The target, UPF0235 protein J0J09_11950 from Alphaproteobacteria: MKPAFELRPGGVRLHIRATPNAGLDRIDGFETRDDGAAVLRVRVSAVPDKGKANAALIALLARTLGVPKSAITLVAGETARFKTLEIAGDPATLADALAHLG

The starting binder, an antibody Fv: VH: QVQLVQSGAEVKKPGASVKVSCKASGYTFTSHFMQWVRQAPGQGLEWMGEIIPNNGDTEYTENFKDRVTMTRDTSTSTVYMELSSLRSEDTAVYYCARFEVLGYQIIGMDVWGQGTLVTVSS VL: DIQMTQSPSSLSASVGDRVTITCGASENVLNWFNWYQQKPGKAPKLLIYGASNLLDGVPSRFSGSGSGTDFTLTISSLQPEDFATYYCQNTLDDPFTFGQGTKVEIK

The predicted pose of the binder on its target:
């Protein structure tokens, strides 16, 4: 089973499933995909502007995890519902914050 | 109850610096980002920047990045905003405000300090 | 930077009137958009977050609508205590800019 986040030198790598949402953007917790890989579920606004939707995702995670937006980089899945982020910071501190989301 | 209590009014001369404090109580200090907003007399609100109390990271607007320093002291649950090279146009009320995230949803600046008047006059 | 433009800059209305204030954003801010009320000599007070959600304790005569770039604050029946200046704010991208304000005066 692949975890939803992985420790790296200088941060963590986080795997996300982004779900369209008409209401407020929010984090829903972890889930396991059909292939056994875990992801963090996040509801984001369903909008034509994918750049704004990704910005909202990053802003929501930044404030929830207590890191600046500049610490979060989208590294895969720019236009896809399954996305991968890299989050700079102390890996142990970030891992603890992420674990408390589930 | 959640409170932000700011230091008292200051009168400064051009070229001086001012350091405004904002003491938080009634919540876990490191759980929320802290914002600074100023309002010149008869004018609107101007967002200056924010600080992450947990690690001290800051973000400033371009207008202020060369003159503002935001710091915090986690042992006293206090944030500070220092503005240097003061000019008469820096005369304003300076507010701290926390940024609320509730139930993993973005809210906004839900609690504000009472404001600190800084008067810059020659 | 995202510019927030309020209209009108000021207005006068009678108790009981329906008041509408608009705010335009120079870029799409989704629904990451707030309204604040400020009375003279006081700190601003959050009224509405996420474009349309009333903060607990805010009277139901206040409502917000819109998304993207065009937003509206409505006071359905103006009360004497609603004399204040109202500000919109972008909460999506820093700087988290405010509109220039709309002063509501009671006749």
């Amino acid at each position: 089973m692949k975890p939803a986040f992985e420790l790296r030198p200088g941060g963590v790598r986080l795997h996300i499933r982004a779900t369209p949402n008409a209401g407020l953007d929010r984090i829903d917790g972890f889930e396991t995909r059909d292939d056994g890989a875990a992801v963090l579920r996040v509801r984001v606004s369903a909008v034509p502007d994918k750049g704004k939707a990704n910005a909202a995702l990053i802003a929501l995670l930044a404030r929830t995890l207590g890191v600046p937006k500049s610490a979060i980089t989208l590294v895969a899945g720019e236009t896809a519902r399954f996305k991968t982020l890299e989050i700079a910071g102390d890996p142990a501190t970030l891992a603890d914050a992420l674990a408390h989301l589930g | 109850q959640v409170q932000l209590v700011q230091s008292g009014a200051e009168v400064k001369k051009p070229g001086a610096s001012v350091k405004v404090s904002c003491k938080a109580s009634g919540y876990t200090f490191t759980s929320h980002f802290m914002q600074w907003v100023r309002q010149a007399p008869g004018q609107g609100l101007e967002w200056m920047g924010e600080i992450i109390p947990n690690n001290g990271d800051t973000e400033y607007t371009e207008n202020f990045k060369d003159r503002v320093t935001m710091t915090r002291d986690t042992s006293t649950s206090t944030v500070y905003m220092e503005l240097s090279s003061l000019r008469s146009e820096d005369t304003a009320v300076y507010y701290c405000a926390r940024f609320e995230v509730l139930g993993y949803q973005i809210i906004g600046m839900d609690v504000w300090g009472q404001g600190t008047l800084v008067t810059v006059s020659s | 930077d995202i510019q927030m433009t309020q209209s009108p800059s000021s207005l006068s209305a009678s108790v009981g009137d329906r008041v509408t204030i608009t705010c335009g954003a120079s870029e799409n801010v989704l629904n990451w958009f707030n309204w604040y009320q400020q009375k003279p000599g006081k700190a601003p007070k959050l009224l509405i977050y996420g474009a349309s959600n009333l903060l607990d304790g805010v009277p139901s005569r206040f409502s917000g609508s819109g998304s993207g770039t065009d937003f509206t604050l409505t006071i359905s029946s103006l009360q004497p205590e609603d004399f204040a200046t109202y500000y919109c704010q972008n909460t999506l991208d820093d700087p988290f800019t405010f509109g220039q304000g709309t002063k509501v005066e009671i006749k």

Binder residues carry H: or L: for the heavy or light chain, numbered sequentially along each, and residues without a prefix belong to the target. The site centred on a helical surface running from Lys52 past Ala56 and Leu60 to Arg63. The Gly66–Pro68 loop and Lys69 lay on one side, and the stretch from Gly23 to Ile27 on the other. Nothing was measured in the lab: all structures were computed, and each effect was judged from a prediction of the interface.

Design 1 combined H:Asp57→Tyr in CDR-H2 with H:Ile106→Ala in CDR-H3, and came out ahead of the start in the prediction. The aspartate had only grazed Pro68, whereas tyrosine packed against it, a common pairing of aromatic and proline rings. Alanine gave up the isoleucine's packing on Leu60 and Arg63 and just brushed Asp25 and Leu60. The new ring contact may have helped, but neither edit was tried alone. Both were carried into the working design.

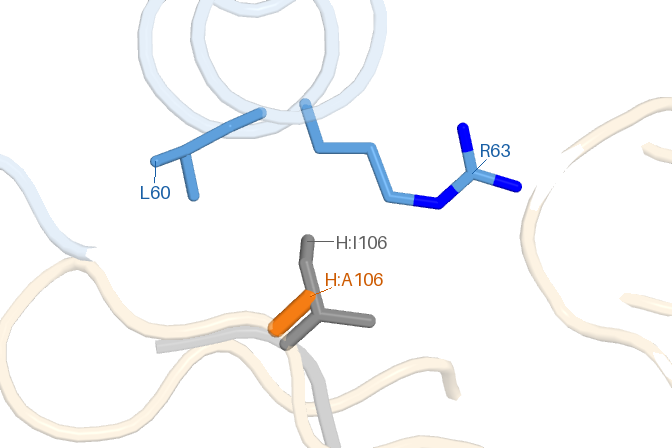
H:Ile106→Ala beside Leu60 and Arg63, with the old side chain in gray, the new one in orange and target residues in blue. Dashes in these pictures mark polar contacts in a single prediction; the text counts only contacts that most of the models share.

Design 2, with H:Phe33→Tyr in CDR-H1 and H:Ala106→Gln, had much lower predicted affinity. The phenylalanine had rested on Arg63 and Gly66, and the alanine had sat near Leu60. The variant could not be placed reliably on the target, so its contacts were unknown. Both edits added polar groups that might have been costly to bury, and neither was kept.

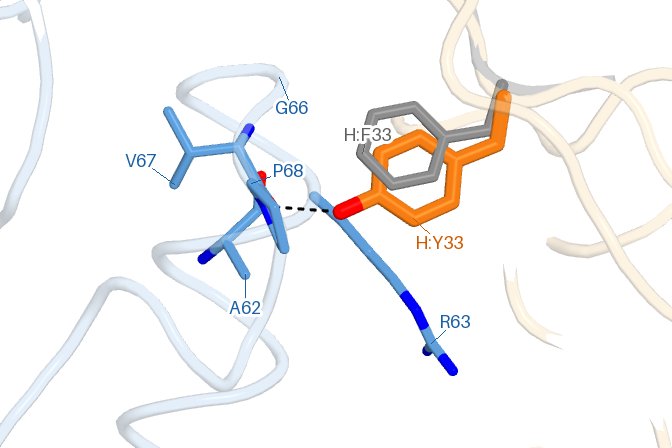
H:Phe33→Tyr with Arg63, Gly66 and neighbouring target residues.

H:Tyr57→Ser and L:Leu92→Ile, in design 3, were predicted to weaken binding greatly, and no dependable binding arrangement emerged. Serine removed the ring that had covered Pro68. In CDR-L3, the leucine had packed on Ala56, and isoleucine, which branches closer to the backbone, may have fitted that helix face poorly. The working design stayed as it was.

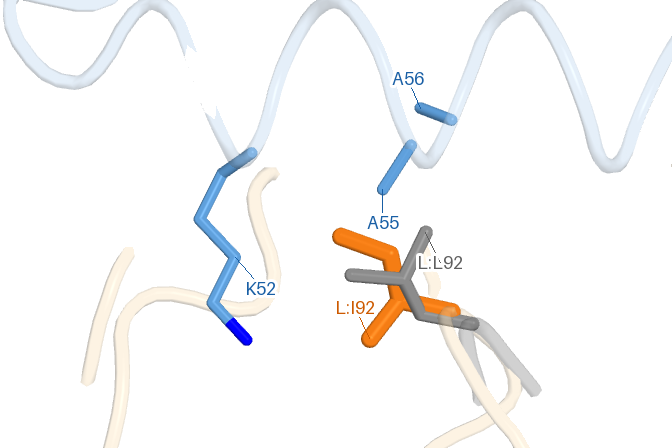
L:Leu92→Ile near Lys52, Ala55 and Ala56.

Design 4 made two CDR-L1 edits, L:Glu27→Tyr and L:Asn31→His, and fell far behind in the prediction. The glutamate had formed a salt bridge with Lys52, and the asparagine had hydrogen-bonded to the Gly23 backbone. Tyrosine lacks the charge, and histidine holds its polar atoms in a different geometry. The model gave no trustworthy complex to show which mattered, and both were dropped.

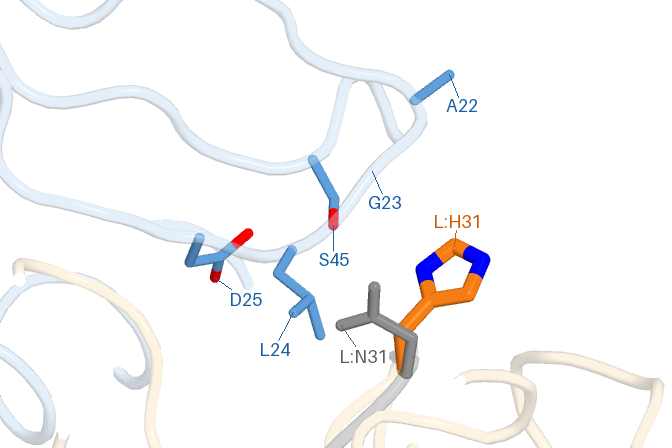
L:Asn31→His near Gly23 and Asp25, with the variant laid onto the earlier design's pose.

With the single CDR-L3 edit L:Phe96→Leu, in design 5, the modelled interaction got stronger. Phenylalanine had packed on Arg63, which leucine hardly reached. L:Asn28 also lost a backbone hydrogen bond to Lys52, and L:Asp93 its salt bridge to Lys69. These losses did not explain the gain, though a smaller nonpolar residue might have eased crowding. Leucine joined the working design.

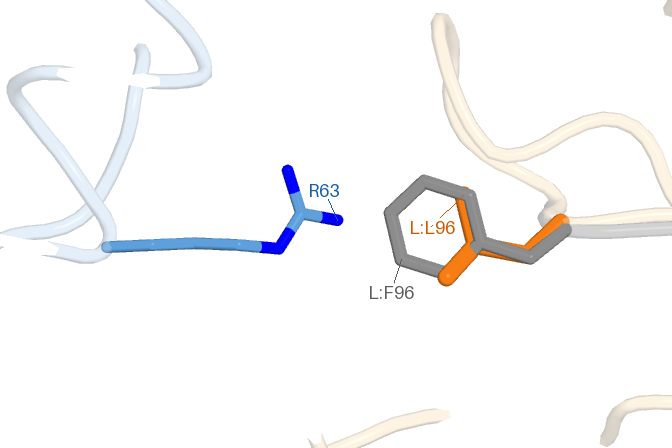
L:Phe96→Leu next to Arg63.

Design 6 paired H:Phe99→Val in CDR-H3 with L:Asn31→Asp, and predicted affinity dropped sharply. Valine kept little of the ring's packing on Arg63. Aspartate replaced the hydrogen bond to Gly23 with a negative charge close to Asp25, a likely repulsion. H:Tyr104 also lost its hydrogen bonds to Ile27 and His100 and its packing on Thr64. Its new contact with Arg26, and those of H:Glu59 with Pro68 and Ser70, evidently did not compensate, and the pair was discarded.

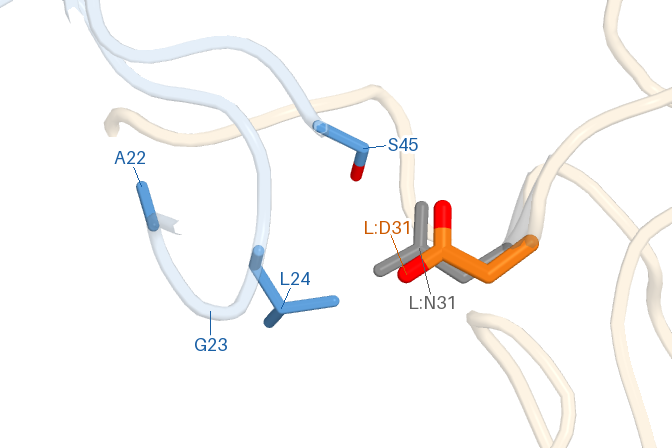
L:Asn31→Asp beside Ala22, Gly23, Leu24 and Ser45.

In design 7, H:Tyr57→Lys together with the reversion L:Leu96→Phe came out far behind in the prediction. Lysine still lay against Pro68, phenylalanine packed on Arg63 again, and the two polar contacts lost in design 5 returned. The contacts therefore gave little explanation. Since the reversion undid only a moderate gain, the lysine probably contributed, its flexible, charged chain being a poor substitute for a ring. Neither edit was retained.

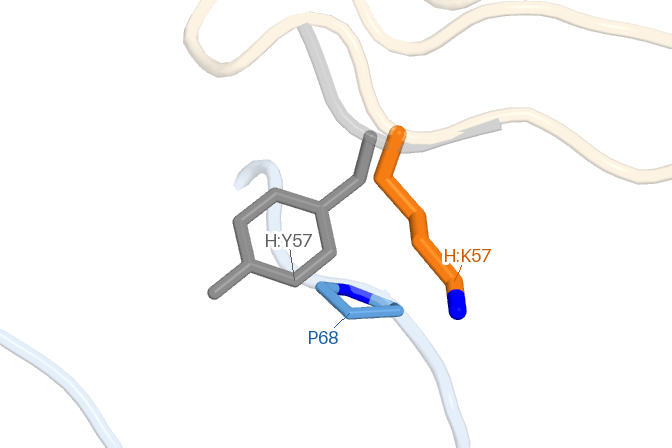
H:Tyr57→Lys against Pro68.

Design 8 introduced L:Leu30→Arg in CDR-L1 and L:Leu96→Lys, and the modelled interaction became much weaker, with no reliable placement of the binder. L:Leu30 had packed on Val47 and Lys52, and L:Leu96 had sat just within reach of Arg63. Each edit put a positive charge near a positive target residue, so repulsion was a plausible cause. Both leucines stayed.

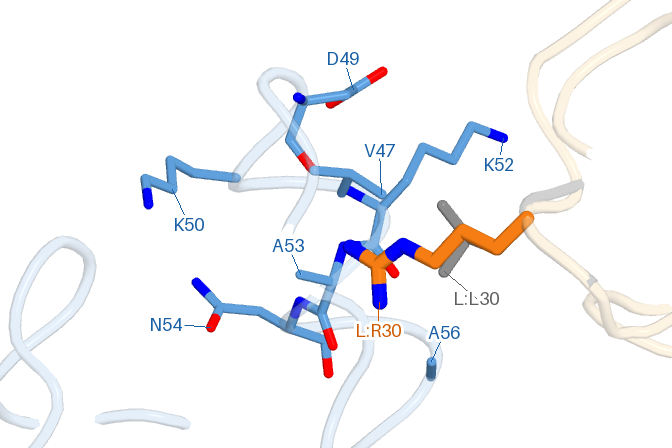
L:Leu30→Arg near Val47, Asp49 and Lys52, with the variant laid onto the earlier design's pose.

Predicted affinity was far lower for design 9, which carried H:Phe33→Pro and, in CDR-L3, L:Thr91→Leu. Proline lost the contacts with Arg63 and Gly66, while leucine merely brushed Lys69 from a position that had made no lasting contact. H:Ile52 came off Pro68 and L:Trp32 stopped packing on Asp25, although H:Glu59 gained a bond to Ser70 and L:Asn28 engaged Lys52. Such scattered changes suggested a shifted fit, and the edits were set aside.

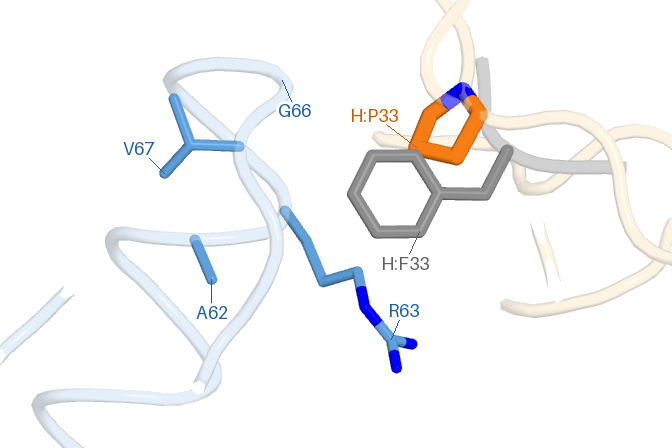
H:Phe33→Pro with Ala62, Arg63, Gly66 and Val67.

Design 10 joined H:Tyr104→Asp in CDR-H3 to L:Leu92→Val and was predicted to weaken binding severely. The tyrosine had packed on Ile27, Thr64 and Leu101, paired backbone to backbone with Ile27, and hydrogen-bonded to the His100 backbone. A short, charged aspartate would suit that largely nonpolar spot badly. Valine shortened a residue that had packed on Ala56 and bonded through its backbone to Lys69. No convincing complex was modelled, and neither edit went forward.

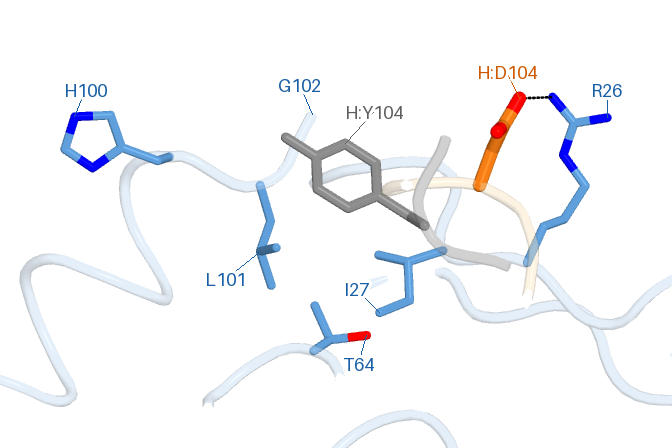
H:Tyr104→Asp among Ile27, Thr64, His100 and Leu101.

L:Gly50→Val in CDR-L2 and L:Asp94→Glu in CDR-L3 left design 11 behind in the prediction. Valine packed on Leu24, which glycine had scarcely touched, but L:Asn53 lost its own contact there. The longer glutamate kept the salt bridge to Lys69 and added one to Arg63, while L:Asn28 and L:Asp93 regained their bonds to Lys52 and Lys69, respectively. The extra polar contacts brought no net benefit, and the working design was unchanged.

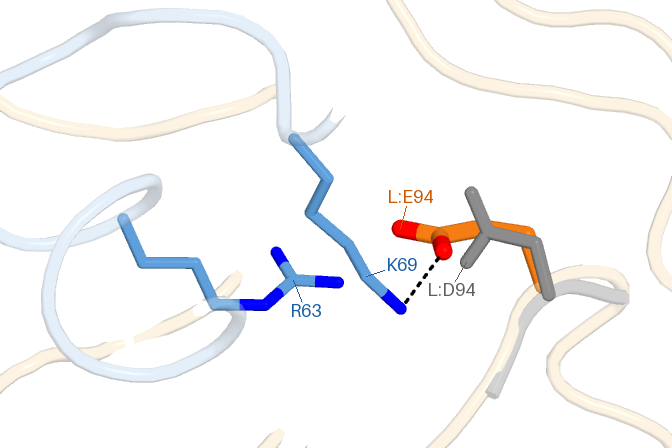
L:Asp94→Glu with Arg63 and Lys69.

Design 12 tested L:Gly50→Thr alone, and the modelled interaction got weaker. Threonine made no stable target contact, while the framework residue L:Tyr49 lost its packing on Leu24 and H:Gln105 its packing on Arg26. Valine and threonine both branch next to the backbone, and with each a neighbour lost hold of Leu24. Glycine, which was kept, probably left room for those neighbours to settle.

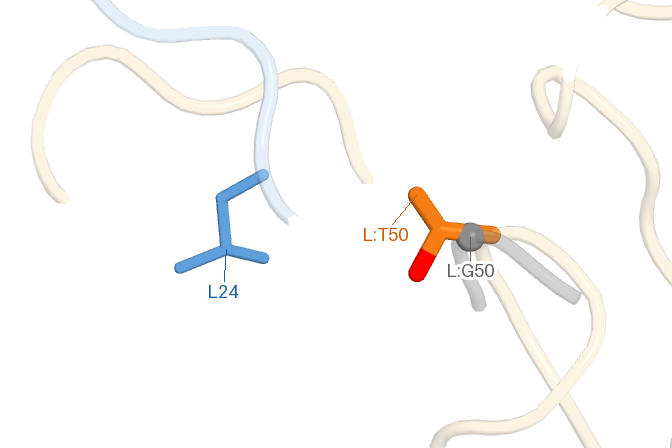
L:Gly50→Thr near Leu24.

Design 13, with H:Phe33→Glu and the CDR-L1 edit L:Trp32→Tyr, fared far worse in the prediction. Tryptophan had spread across Asp25, Ala56, Ala59 and Leu60 and hydrogen-bonded to Asp25, a combination the smaller tyrosine would struggle to match. Glutamate offered a charge complementary to Arg63 but removed the ring that had packed there. The binder's position was too uncertain to reveal any new contacts, and both original residues remained.

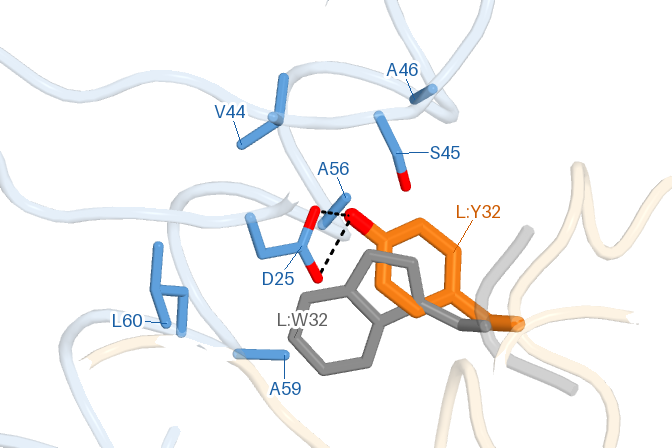
L:Trp32→Tyr among Asp25, Ala56, Ala59 and Leu60.

H:Phe33→Met with H:Gly103→Tyr in CDR-H3, design 14, left predicted affinity about the same. Methionine packed on Arg63 and Gly66 as phenylalanine had, suggesting that nonpolar bulk mattered more there than aromaticity. The new tyrosine, like the glycine, only skimmed Arg26. L:Leu92 gained packing on Ala55 while H:Tyr104 lost it on Thr64. The edits were not adopted.

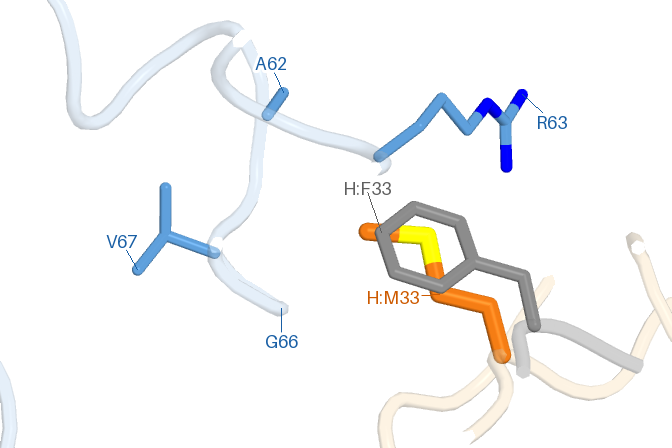
H:Phe33→Met alongside Ala62, Arg63, Gly66 and Val67.

Design 15 combined H:Asn55→Ser in CDR-H2 with L:Asn28→Gln in CDR-L1 and was predicted to strengthen binding. Serine gave up a hydrogen bond to the Gly66 backbone, and H:Ile52 also lost contact with Gly66. L:Asn28 had only just reached Asp49 and Lys52, whereas the longer glutamine packed against Lys52. That reach may have helped, though the two effects could not be separated. Both edits entered the working design.

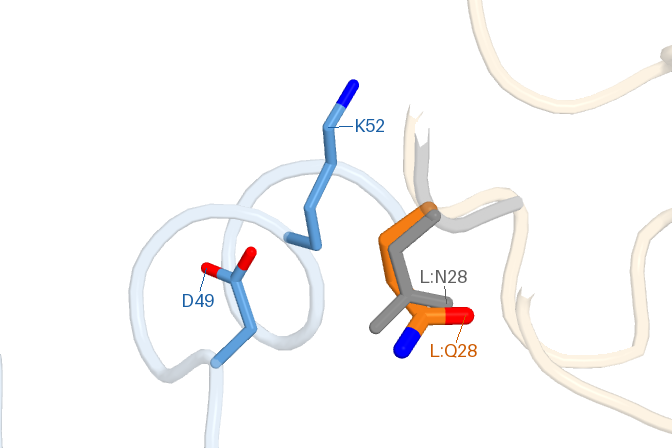
L:Asn28→Gln near Asp49 and Lys52.

With H:Phe33→Gln and L:Leu96→Thr, design 16 showed a much weaker modelled interaction. Glutamine traded packing on Arg63 and Gly66 for a hydrogen bond to Arg63, and threonine lost even the leucine's light touch on that arginine. Both edits made its surroundings more polar, and the hydrogen bond apparently could not replace nonpolar cover. Neither was kept.

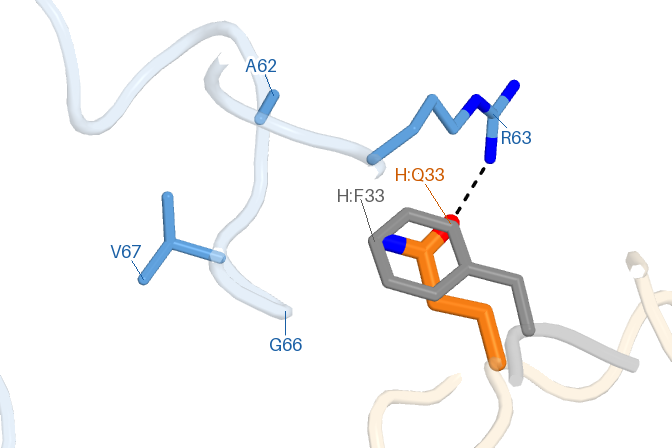
H:Phe33→Gln with Arg63, Gly66 and their neighbours.

The best overall was design 15, which came out far ahead of the start in the prediction and had a confidently modelled interface. It carried H:Asn55→Ser, H:Asp57→Tyr, H:Ile106→Ala, L:Asn28→Gln and L:Phe96→Leu.

Its sequence: VH: QVQLVQSGAEVKKPGASVKVSCKASGYTFTSHFMQWVRQAPGQGLEWMGEIIPNSGYTEYTENFKDRVTMTRDTSTSTVYMELSSLRSEDTAVYYCARFEVLGYQAIGMDVWGQGTLVTVSS VL: DIQMTQSPSSLSASVGDRVTITCGASEQVLNWFNWYQQKPGKAPKLLIYGASNLLDGVPSRFSGSGSGTDFTLTISSLQPEDFATYYCQNTLDDPLTFGQGTKVEIK

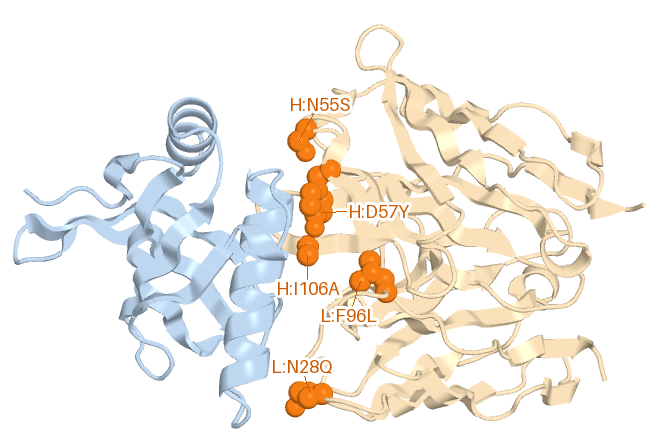
The whole final complex, with the target in pale blue, the binder in pale orange and side chains that differ from the start as orange spheres.

The predictions favored nonpolar cover for Arg63, supplied by H:Phe33, H:Phe99 and H:Val101, with methionine tolerated at H:33 and leucine preferred to phenylalanine at L:96. The best design placed H:Tyr57 and H:Ile52 on Pro68, H:Tyr104 among Ile27, Thr64 and Leu101, and L:Trp32 and L:Leu92 on the Ala56 helix face. Around these, L:Glu27 and L:Asp93 supplied negative charge for Lys52 and L:Asp94 for Lys69, while L:Gln28 and L:Leu30 packed on Lys52. The predictions also favored a neutral asparagine at L:31 and glycine at L:50.

They disfavored polar residues or proline at H:33, positive charge near Lys52 or Arg63, negative charge beside Asp25, side chains branching close to the backbone at L:50 or L:92, and shrinking the large aromatics at H:99, H:104 and L:32. Most edits came in pairs, so only the preferences at L:96 and L:50 rested on single edits. Extra salt bridges or hydrogen bonds were no guarantee of higher predicted affinity.